Target, an XRE family transcriptional regulator from Bacteroidales: MKTEDKPNPLNRIKAVLAEKQISAKQLASAIGRNETSVSRWCNNRIQPSVTQLQEIALFLDVDMRELLCSTKNIDV

Starting binder, a nanobody of 121 residues: EVQLVESGGGLVQAGGFLRLSCELRGSSRSLPLMAWFRQAPGKEREFVAGMGARTRYAEFVKGRFTISRDNAKSTVYLQMSSLKPEDTAIYFCARSTYRRKWDSAESYDYWGRGTQVTVSS

Here is the predicted structure of the unmutated complex.
Amino acid sequence: MKTEDKPNPLNRIKAVLAEKQISAKQLASAIGRNETSVSRWCNNRIQPSVTQLQEIALFLDVDMRELLCSTKNIDV
Amino acid sequence: EVQLVESGGGLVQAGGFLRLSCELRGSSRSLPLMAWFRQAPGKEREFVAGMGARTRYAEFVKGRFTISRDNAKSTVYLQMSSLKPEDTAIYFCARSTYRRKWDSAESYDYWGRGTQVTVSS
Repeated sequence: MKTEDKPNPLNRIKAVLAEKQISAKQLASAIGRNETSVSRWCNNRIQPSVTQLQEIALFLDVDMRELLCSTKNIDV
Repeated sequence: EVQLVESGGGLVQAGGFLRLSCELRGSSRSLPLMAWFRQAPGKEREFVAGMGARTRYAEFVKGRFTISRDNAKSTVYLQMSSLKPEDTAIYFCARSTYRRKWDSAESYDYWGRGTQVTVSS
């Protein structure tokens, strides 16, 4: 039983940052956001706008689709 | 509105150095992918250096130029050393809002007016 549920993930920003070895601080600084906002994105507590996803993808050199979780073929 | 303002160009002797600055002015502080291009008379603009999470340089740079940023000042720099007469050009700062090819001018939609760099022998 989960006593403290996490939000259902919609973005993979944290995973992609780890793959690229880029800190949340570096991302926040590059796109003009504070680290708290980026932390909330990484924990899926809030979601960036589509425009913000584009900026993140540009900075990280990835396709913006890689920043989103799949909504197909979800198995429990 | 977003504006890019370059400075730091000038006349320098071969072997010298210059530091170019590019300040982002306006409503946005976001610098997700920035680049420097240059254009010599009669030639197309060519990529010099770019910076997102990682830096990239054109082959002709060969370690002579360094791109860097100061996000607190919304500014990107190009430190140029070991300058050669063939580096003479107008240097432009650019910002991308989407990416197809990081070394292609068509991937950048905001441009400064440029700053002249002239290297004499």

The site is mostly helical. The nanobody's CDR1 loop lies against target A30, I31, E55 and L58, CDR2 meets target I22, F59, L60 and D61, and CDR3 reaches target Q54. Framework residue N71 hydrogen-bonds to target S29. All structures and binding effects here are computed, not measured.

Each variant mutates the incumbent, the best binder so far, beginning with the starting design.

## Variant 1: position 98

Would Y to K at position 98 hurt how this binder sticks to the target?

Prediction: No, likely no real effect, so the incumbent stays. In CDR3, lysine rests against target Q54 as tyrosine does and adds a backbone hydrogen bond to it. The aromatic ring appears dispensable.

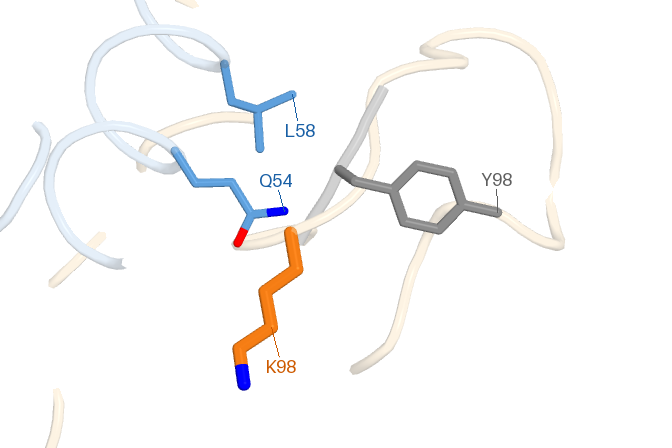
Y to K at position 98 near target Q54 and L58, with the old side chain gray, the new one orange and target residues blue. Each close-up shows one of several predicted models, with close polar atoms joined by dashes; a bond that most other predictions lack is treated as absent in the text.

## Variant 2: positions 33, 52 and 53

Do L to I at position 33, G to D at position 52 and A to S at position 53 together compromise binding?

Prediction: Yes, severely. In the incumbent, L33 contacts target L58, G52 grazes target F59, and A53 nestles against target I22, F59 and L60. The variant has no reliable bound structure. Polar groups may suit this hydrophobic patch poorly, but no single mutation can be blamed.

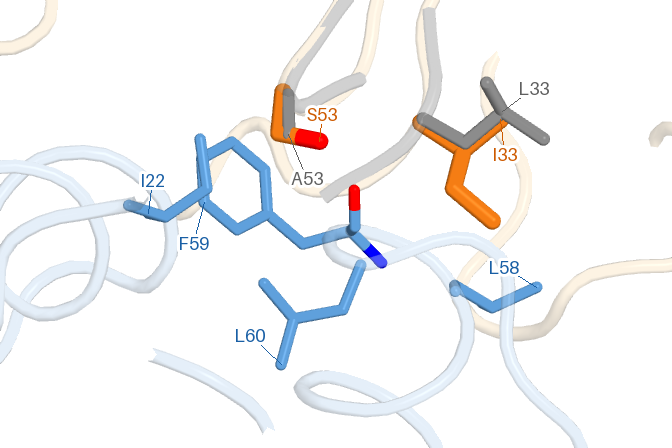
A to S at position 53 and L to I at position 33, laid onto the incumbent's pose, with target I22, L58, F59 and L60.

## Variant 3: position 31

How does L to M at position 31 rate for binding: helps, hurts or neutral?

Prediction: It helps, and this becomes the incumbent. Both residues make a backbone-to-backbone hydrogen bond with target A30, while neighbouring binder P32 gains contact with target F59. Flexible, unbranched methionine may let CDR1 settle more closely.

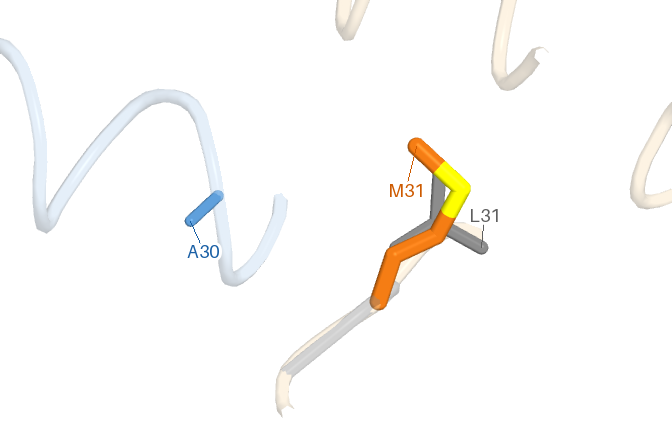
L to M at position 31, with target A30.

## Variant 4: position 96

Is S to V at position 96 something I'd regret ordering?

Prediction: Not really; binding is about the same, and the incumbent stays. Serine in CDR3 only brushes target L58, whereas valine presses against it. Binder R54 also comes near the like-charged target K20, which might offset that hydrophobic contact.

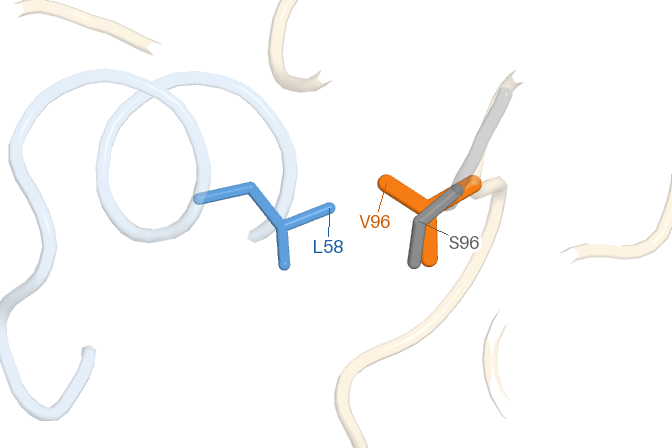
S to V at position 96, with target L58.

## Variant 5: positions 32, 52 and 54

May I ask whether P to K at position 32, G to T at position 52 and R to L at position 54 reduce the binder's hold?

Prediction: Yes, the hold is greatly reduced. The incumbent's P32 sits against target E55, L58 and F59, its G52 skims target F59, and its R54 forms a salt bridge with target D61. The variant cannot be placed confidently, and the three effects cannot be separated.

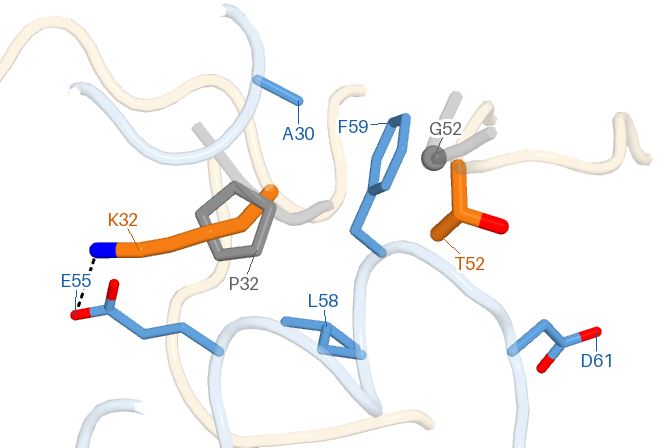
P to K at position 32 and G to T at position 52, with target A30, E55, L58, F59 and D61.

## Variant 6: position 96

Does S to Y at position 96 compromise recognition of the target?

Prediction: Yes, recognition suffers. Tyrosine makes fuller contact with target L58 than serine does, but binder R99 loses its own contact with that leucine. Since valine is tolerated, the bulky ring may be crowding CDR3.

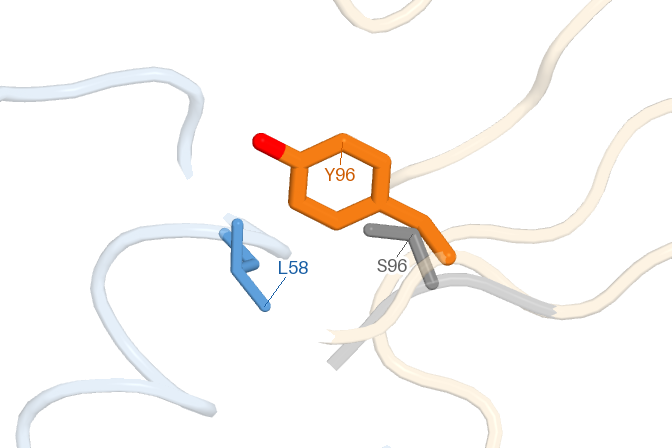
S to Y at position 96, with target L58.

## Variant 7: position 52

Would G to Y at position 52 hurt how the binder sticks?

Prediction: Yes, it should hurt. Where glycine in CDR2 hardly reaches target F59, tyrosine leans on both F59 and D61, and binder Y98 gains contact with target Q54. However, binder R54 loses its salt bridge to target D61, and binder R99 its packing against target L58. The ring seems to displace more than it supplies.

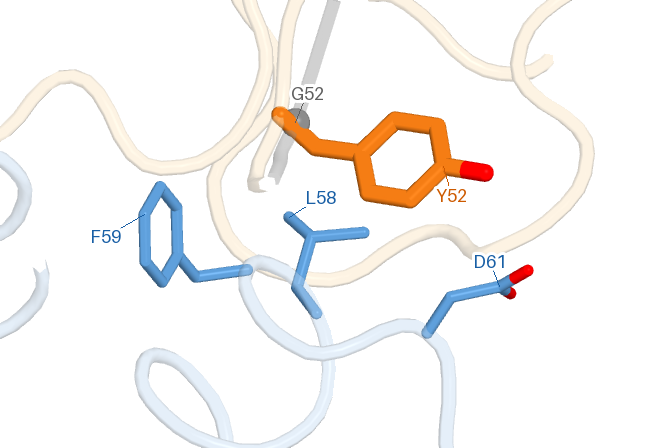
G to Y at position 52, with target L58, F59 and D61.

## Variant 8: position 32

Can you tell me if P to G at position 32 compromises binding?

Prediction: Yes, badly. Proline contacts target E55, L58 and F59, and with glycine no dependable pose emerges. Glycine removes the ring's packing surface and frees the backbone, and either could matter.

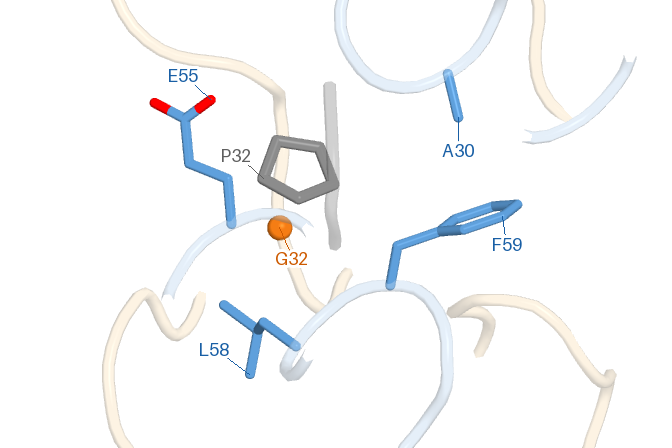
P to G at position 32, with target A30, E55, L58 and F59.

## Variant 9: position 32

Is P to M at position 32 helpful, harmful or neutral for binding?

Prediction: Very harmful. Proline's fit against target E55, L58 and F59 gives way to an uncertain complex. Methionine offers ample nonpolar surface, so hydrophobicity alone seems unable to replace proline's shape.

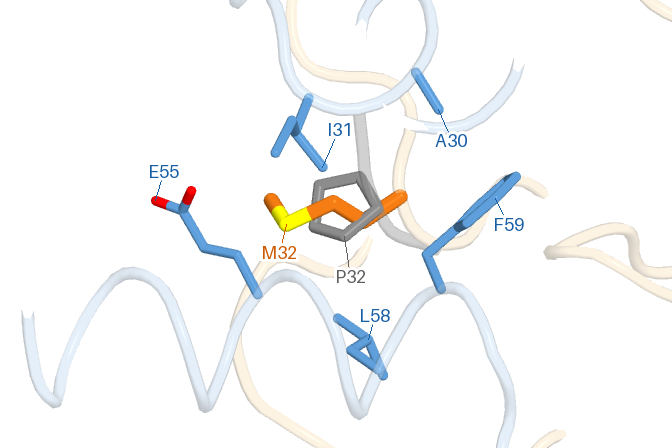
P to M at position 32, with target A30, I31, E55, L58 and F59.

## Variant 10: position 52

Would I regret ordering G to L at position 52?

Prediction: Probably; binding gets worse. Glycine lightly touches target F59, but leucine lies against target D61, a charged partner ill suited to it. The salt bridge from binder R54 to that aspartate disappears, as does the hydrogen bond from binder N71 to target S29. As with tyrosine, bulk appears disruptive.

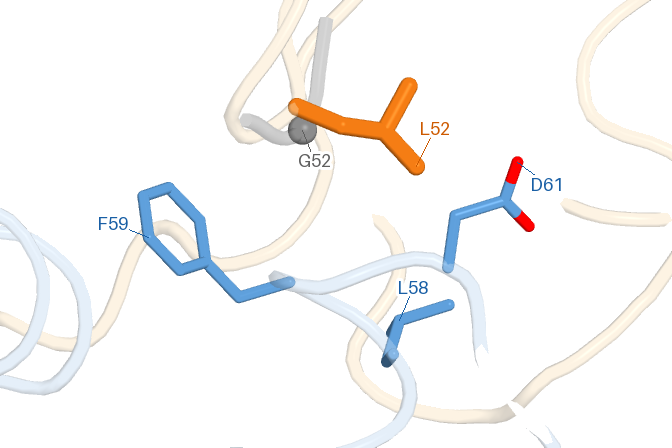
G to L at position 52, with target L58, F59 and D61.

## Variant 11: position 30

Does S to L at position 30 loosen the binder's hold?

Prediction: Yes, drastically. Serine in CDR1 touches target I31 and hydrogen-bonds to target E55, while the leucine variant finds no convincing placement. Leucine is larger and lacks the hydroxyl, so size and polarity are both plausible causes.

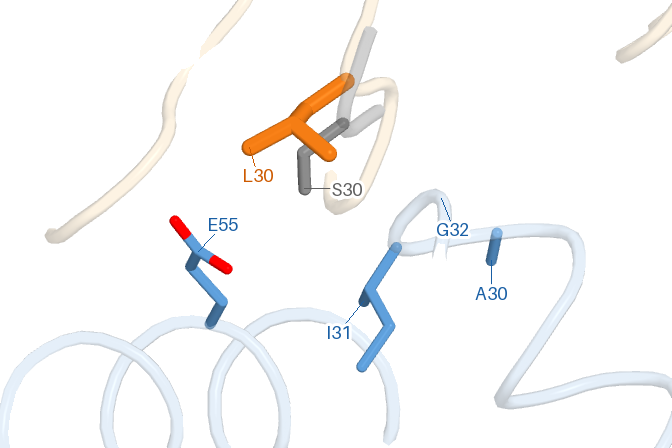
S to L at position 30, with target A30, I31, G32 and E55.

## Variant 12: position 99

Does R to L at position 99 compromise recognition?

Prediction: No, recognition is essentially unaffected, and the incumbent stays. Leucine in CDR3 keeps arginine's contact with target L58, but the salt bridges from binder R99 and R54 to target D61 both go. Those bridges may contribute little, so losing one may not fully explain the results at position 52.

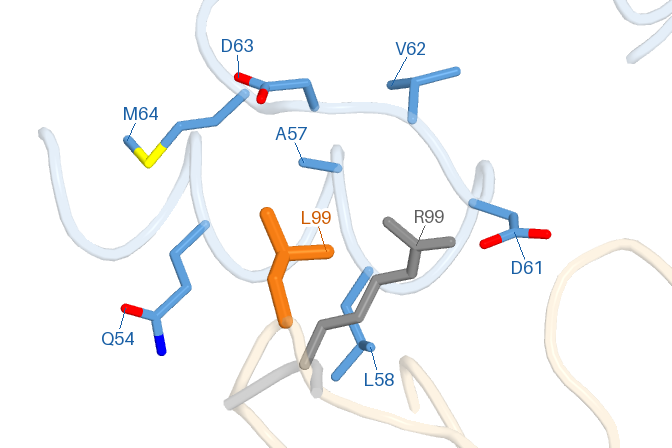
R to L at position 99, with target residues including Q54, L58 and D61.

## Variant 13: position 32

Would P to H at position 32 hurt binding?

Prediction: Yes, a great deal. No trustworthy interface replaces proline's contacts with target E55, L58 and F59. Histidine has a ring, but it is flat, polar and not tied into the backbone, which probably makes it a poor substitute.

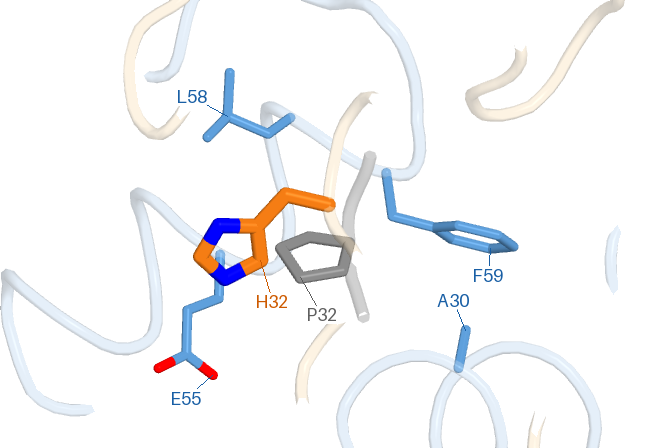
P to H at position 32, with target A30, E55, L58 and F59.

## Variant 14: position 32

Is binding compromised by P to Y at position 32?

Prediction: Yes, heavily. Tyrosine could in principle stack on target F59, one of proline's partners, yet no credible pose results. With small, flexible and aromatic replacements all failing, proline's compact rigidity looks like the important property.

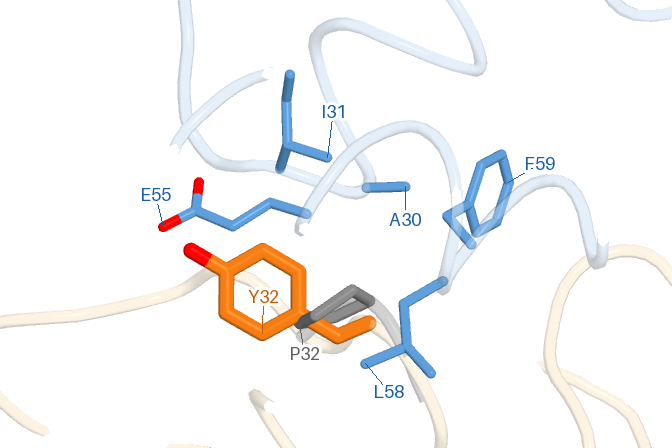
P to Y at position 32, with target A30, I31, E55, L58 and F59.

## Variant 15: position 52

Does G to A at position 52 help binding, hurt it or do neither?

Prediction: It helps, giving a new incumbent that also carries M31. Alanine turns a glancing touch on target F59 into real packing. Binder R100 gains a salt bridge to target D61, a hydrogen bond to its backbone and contact with target V62, while binder R99 eases off target L58. A methyl group apparently fits where leucine and tyrosine are too large.

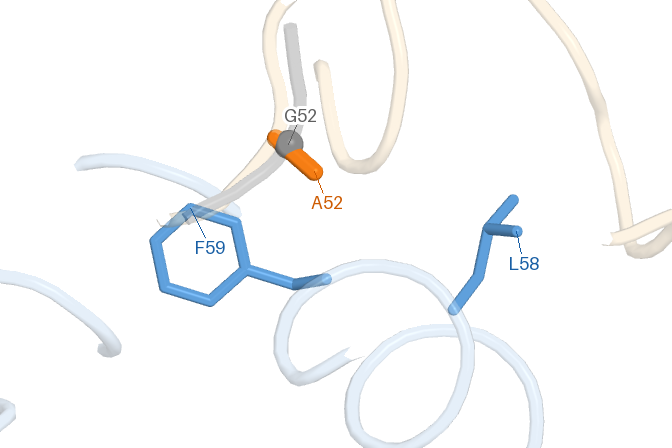
G to A at position 52, with target L58 and F59.

## Variant 16: position 30

Is S to N at position 30 an order I'd regret?

Prediction: Probably; binding weakens. Asparagine keeps serine's contact with target I31 and hydrogen bond to target E55, and binder R100 gains contact with target L58. But binder P32 comes off target F59, and binder T97 loses its backbone hydrogen bond to target Q54. The longer side chain may nudge the loops out of place.

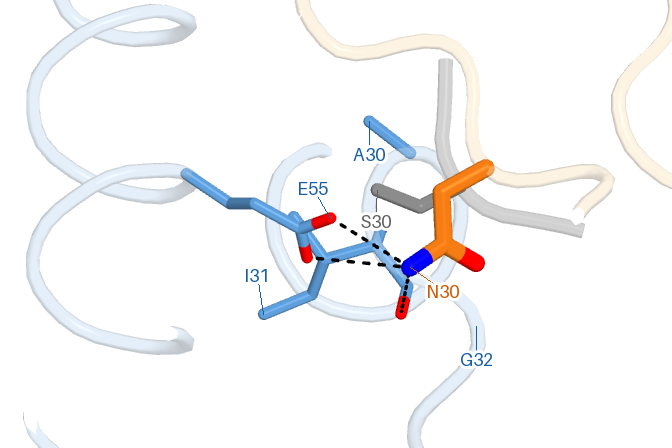
S to N at position 30, with target A30, I31, G32 and E55.

## Variant 17: positions 30, 33 and 102

Do S to G at position 30, L to N at position 33 and W to L at position 102 reduce the binder's hold?

Prediction: Yes, sharply, and the bound arrangement becomes uncertain. The mutations remove the serine that meets target I31 and E55, put a polar residue where leucine meets target L58, and shrink a tryptophan that grazes target D61. Their separate costs are unknown.

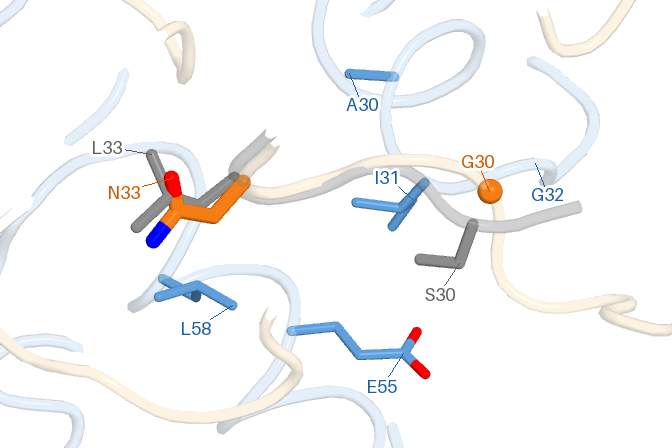
S to G at position 30 and L to N at position 33, with target A30, I31, G32, E55 and L58.

## Variant 18: position 99

Does R to G at position 99 compromise recognition of the target?

Prediction: No, recognition improves, and G99 joins M31 and A52 in the incumbent. Both arginine and glycine scarcely touch target L58 here. Binder T97 gains contact with target E55, while binder R100 loses its links to target D61 and V62. Glycine may relax CDR3, but the contacts do not clearly explain the gain.

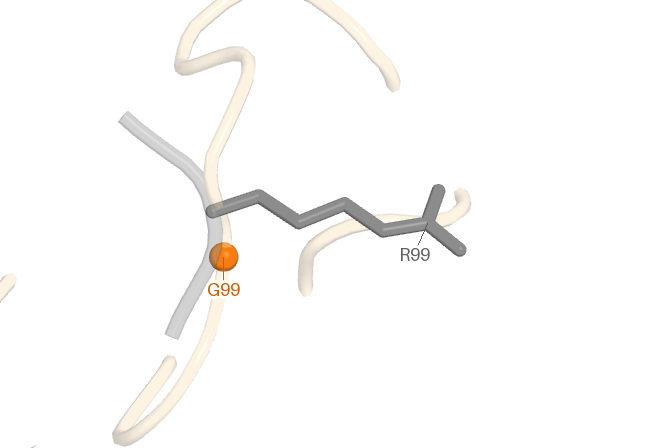
R to G at position 99, with no target residue close enough to be drawn.

## Variant 19: positions 54, 96 and 98

Would R to N at position 54, S to A at position 96 and Y to S at position 98 hurt how the binder sticks?

Prediction: No, they should help, and all three are kept. Binder N54 replaces arginine's salt bridge to target D61 with a hydrogen bond and close packing, and binder W102 settles against the same aspartate. Binder A96 still only brushes target L58, and binder S98 keeps the contact with target Q54. A snugger fit around target D61 is plausible, but the credit belongs to the set.

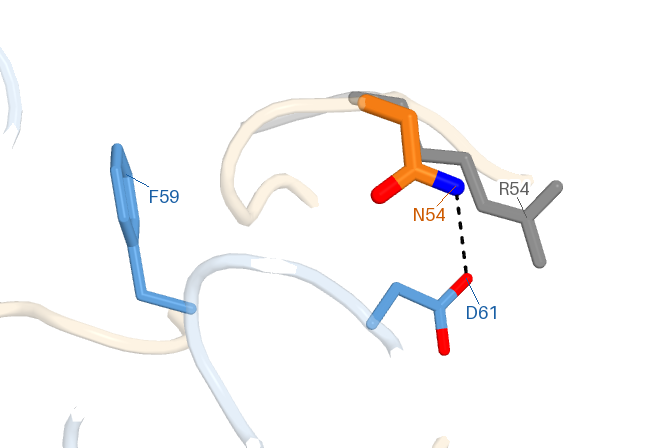
R to N at position 54, with target F59 and D61.

## What does this target want from a binder?

The best design is variant 19, predicted to bind far better than the start, with a confidently modelled interface: EVQLVESGGGLVQAGGFLRLSCELRGSSRSMPLMAWFRQAPGKEREFVAGMAANTRYAEFVKGRFTISRDNAKSTVYLQMSSLKPEDTAIYFCARATSGRKWDSAESYDYWGRGTQVTVSS

It carries L to M at position 31, G to A at position 52, R to N at position 54, S to A at position 96, Y to S at position 98 and R to G at position 99.

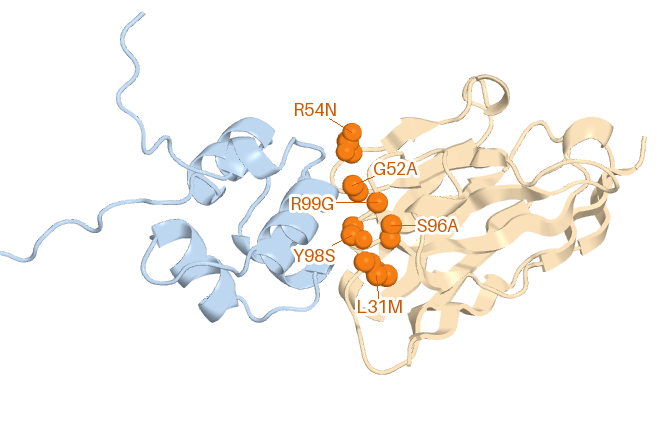
The whole final complex, with the target pale blue, the binder pale orange and side chains that differ from the start as orange spheres.

The predictions favor compact, nonpolar packing around target L58 and F59. Binder P32 covers both and tolerates none of the replacements tried, and alanine is the best residue tried at position 52. Binder L33 on target L58 and binder A53 on target I22 and F59 complete the patch, though neither is tested alone. Backbone hydrogen bonds join binder M31 to target A30 and binder A53 to target F59, and methionine is preferred to leucine at position 31.

Around that patch, they favor a small polar serine at position 30 beside target I31. The best design also keeps binder N71 on target S29 and surrounds target D61 with binder N54, R56 and W102. CDR3 does well with small residues: glycine at position 99 and, in combination with N54, alanine at 96 and serine at 98.

The predictions argue against replacing binder P32, enlarging binder S30, or putting a bulky residue at position 52 or tyrosine at 96. A larger side chain often gains a contact of its own here while costing contacts elsewhere in the interface.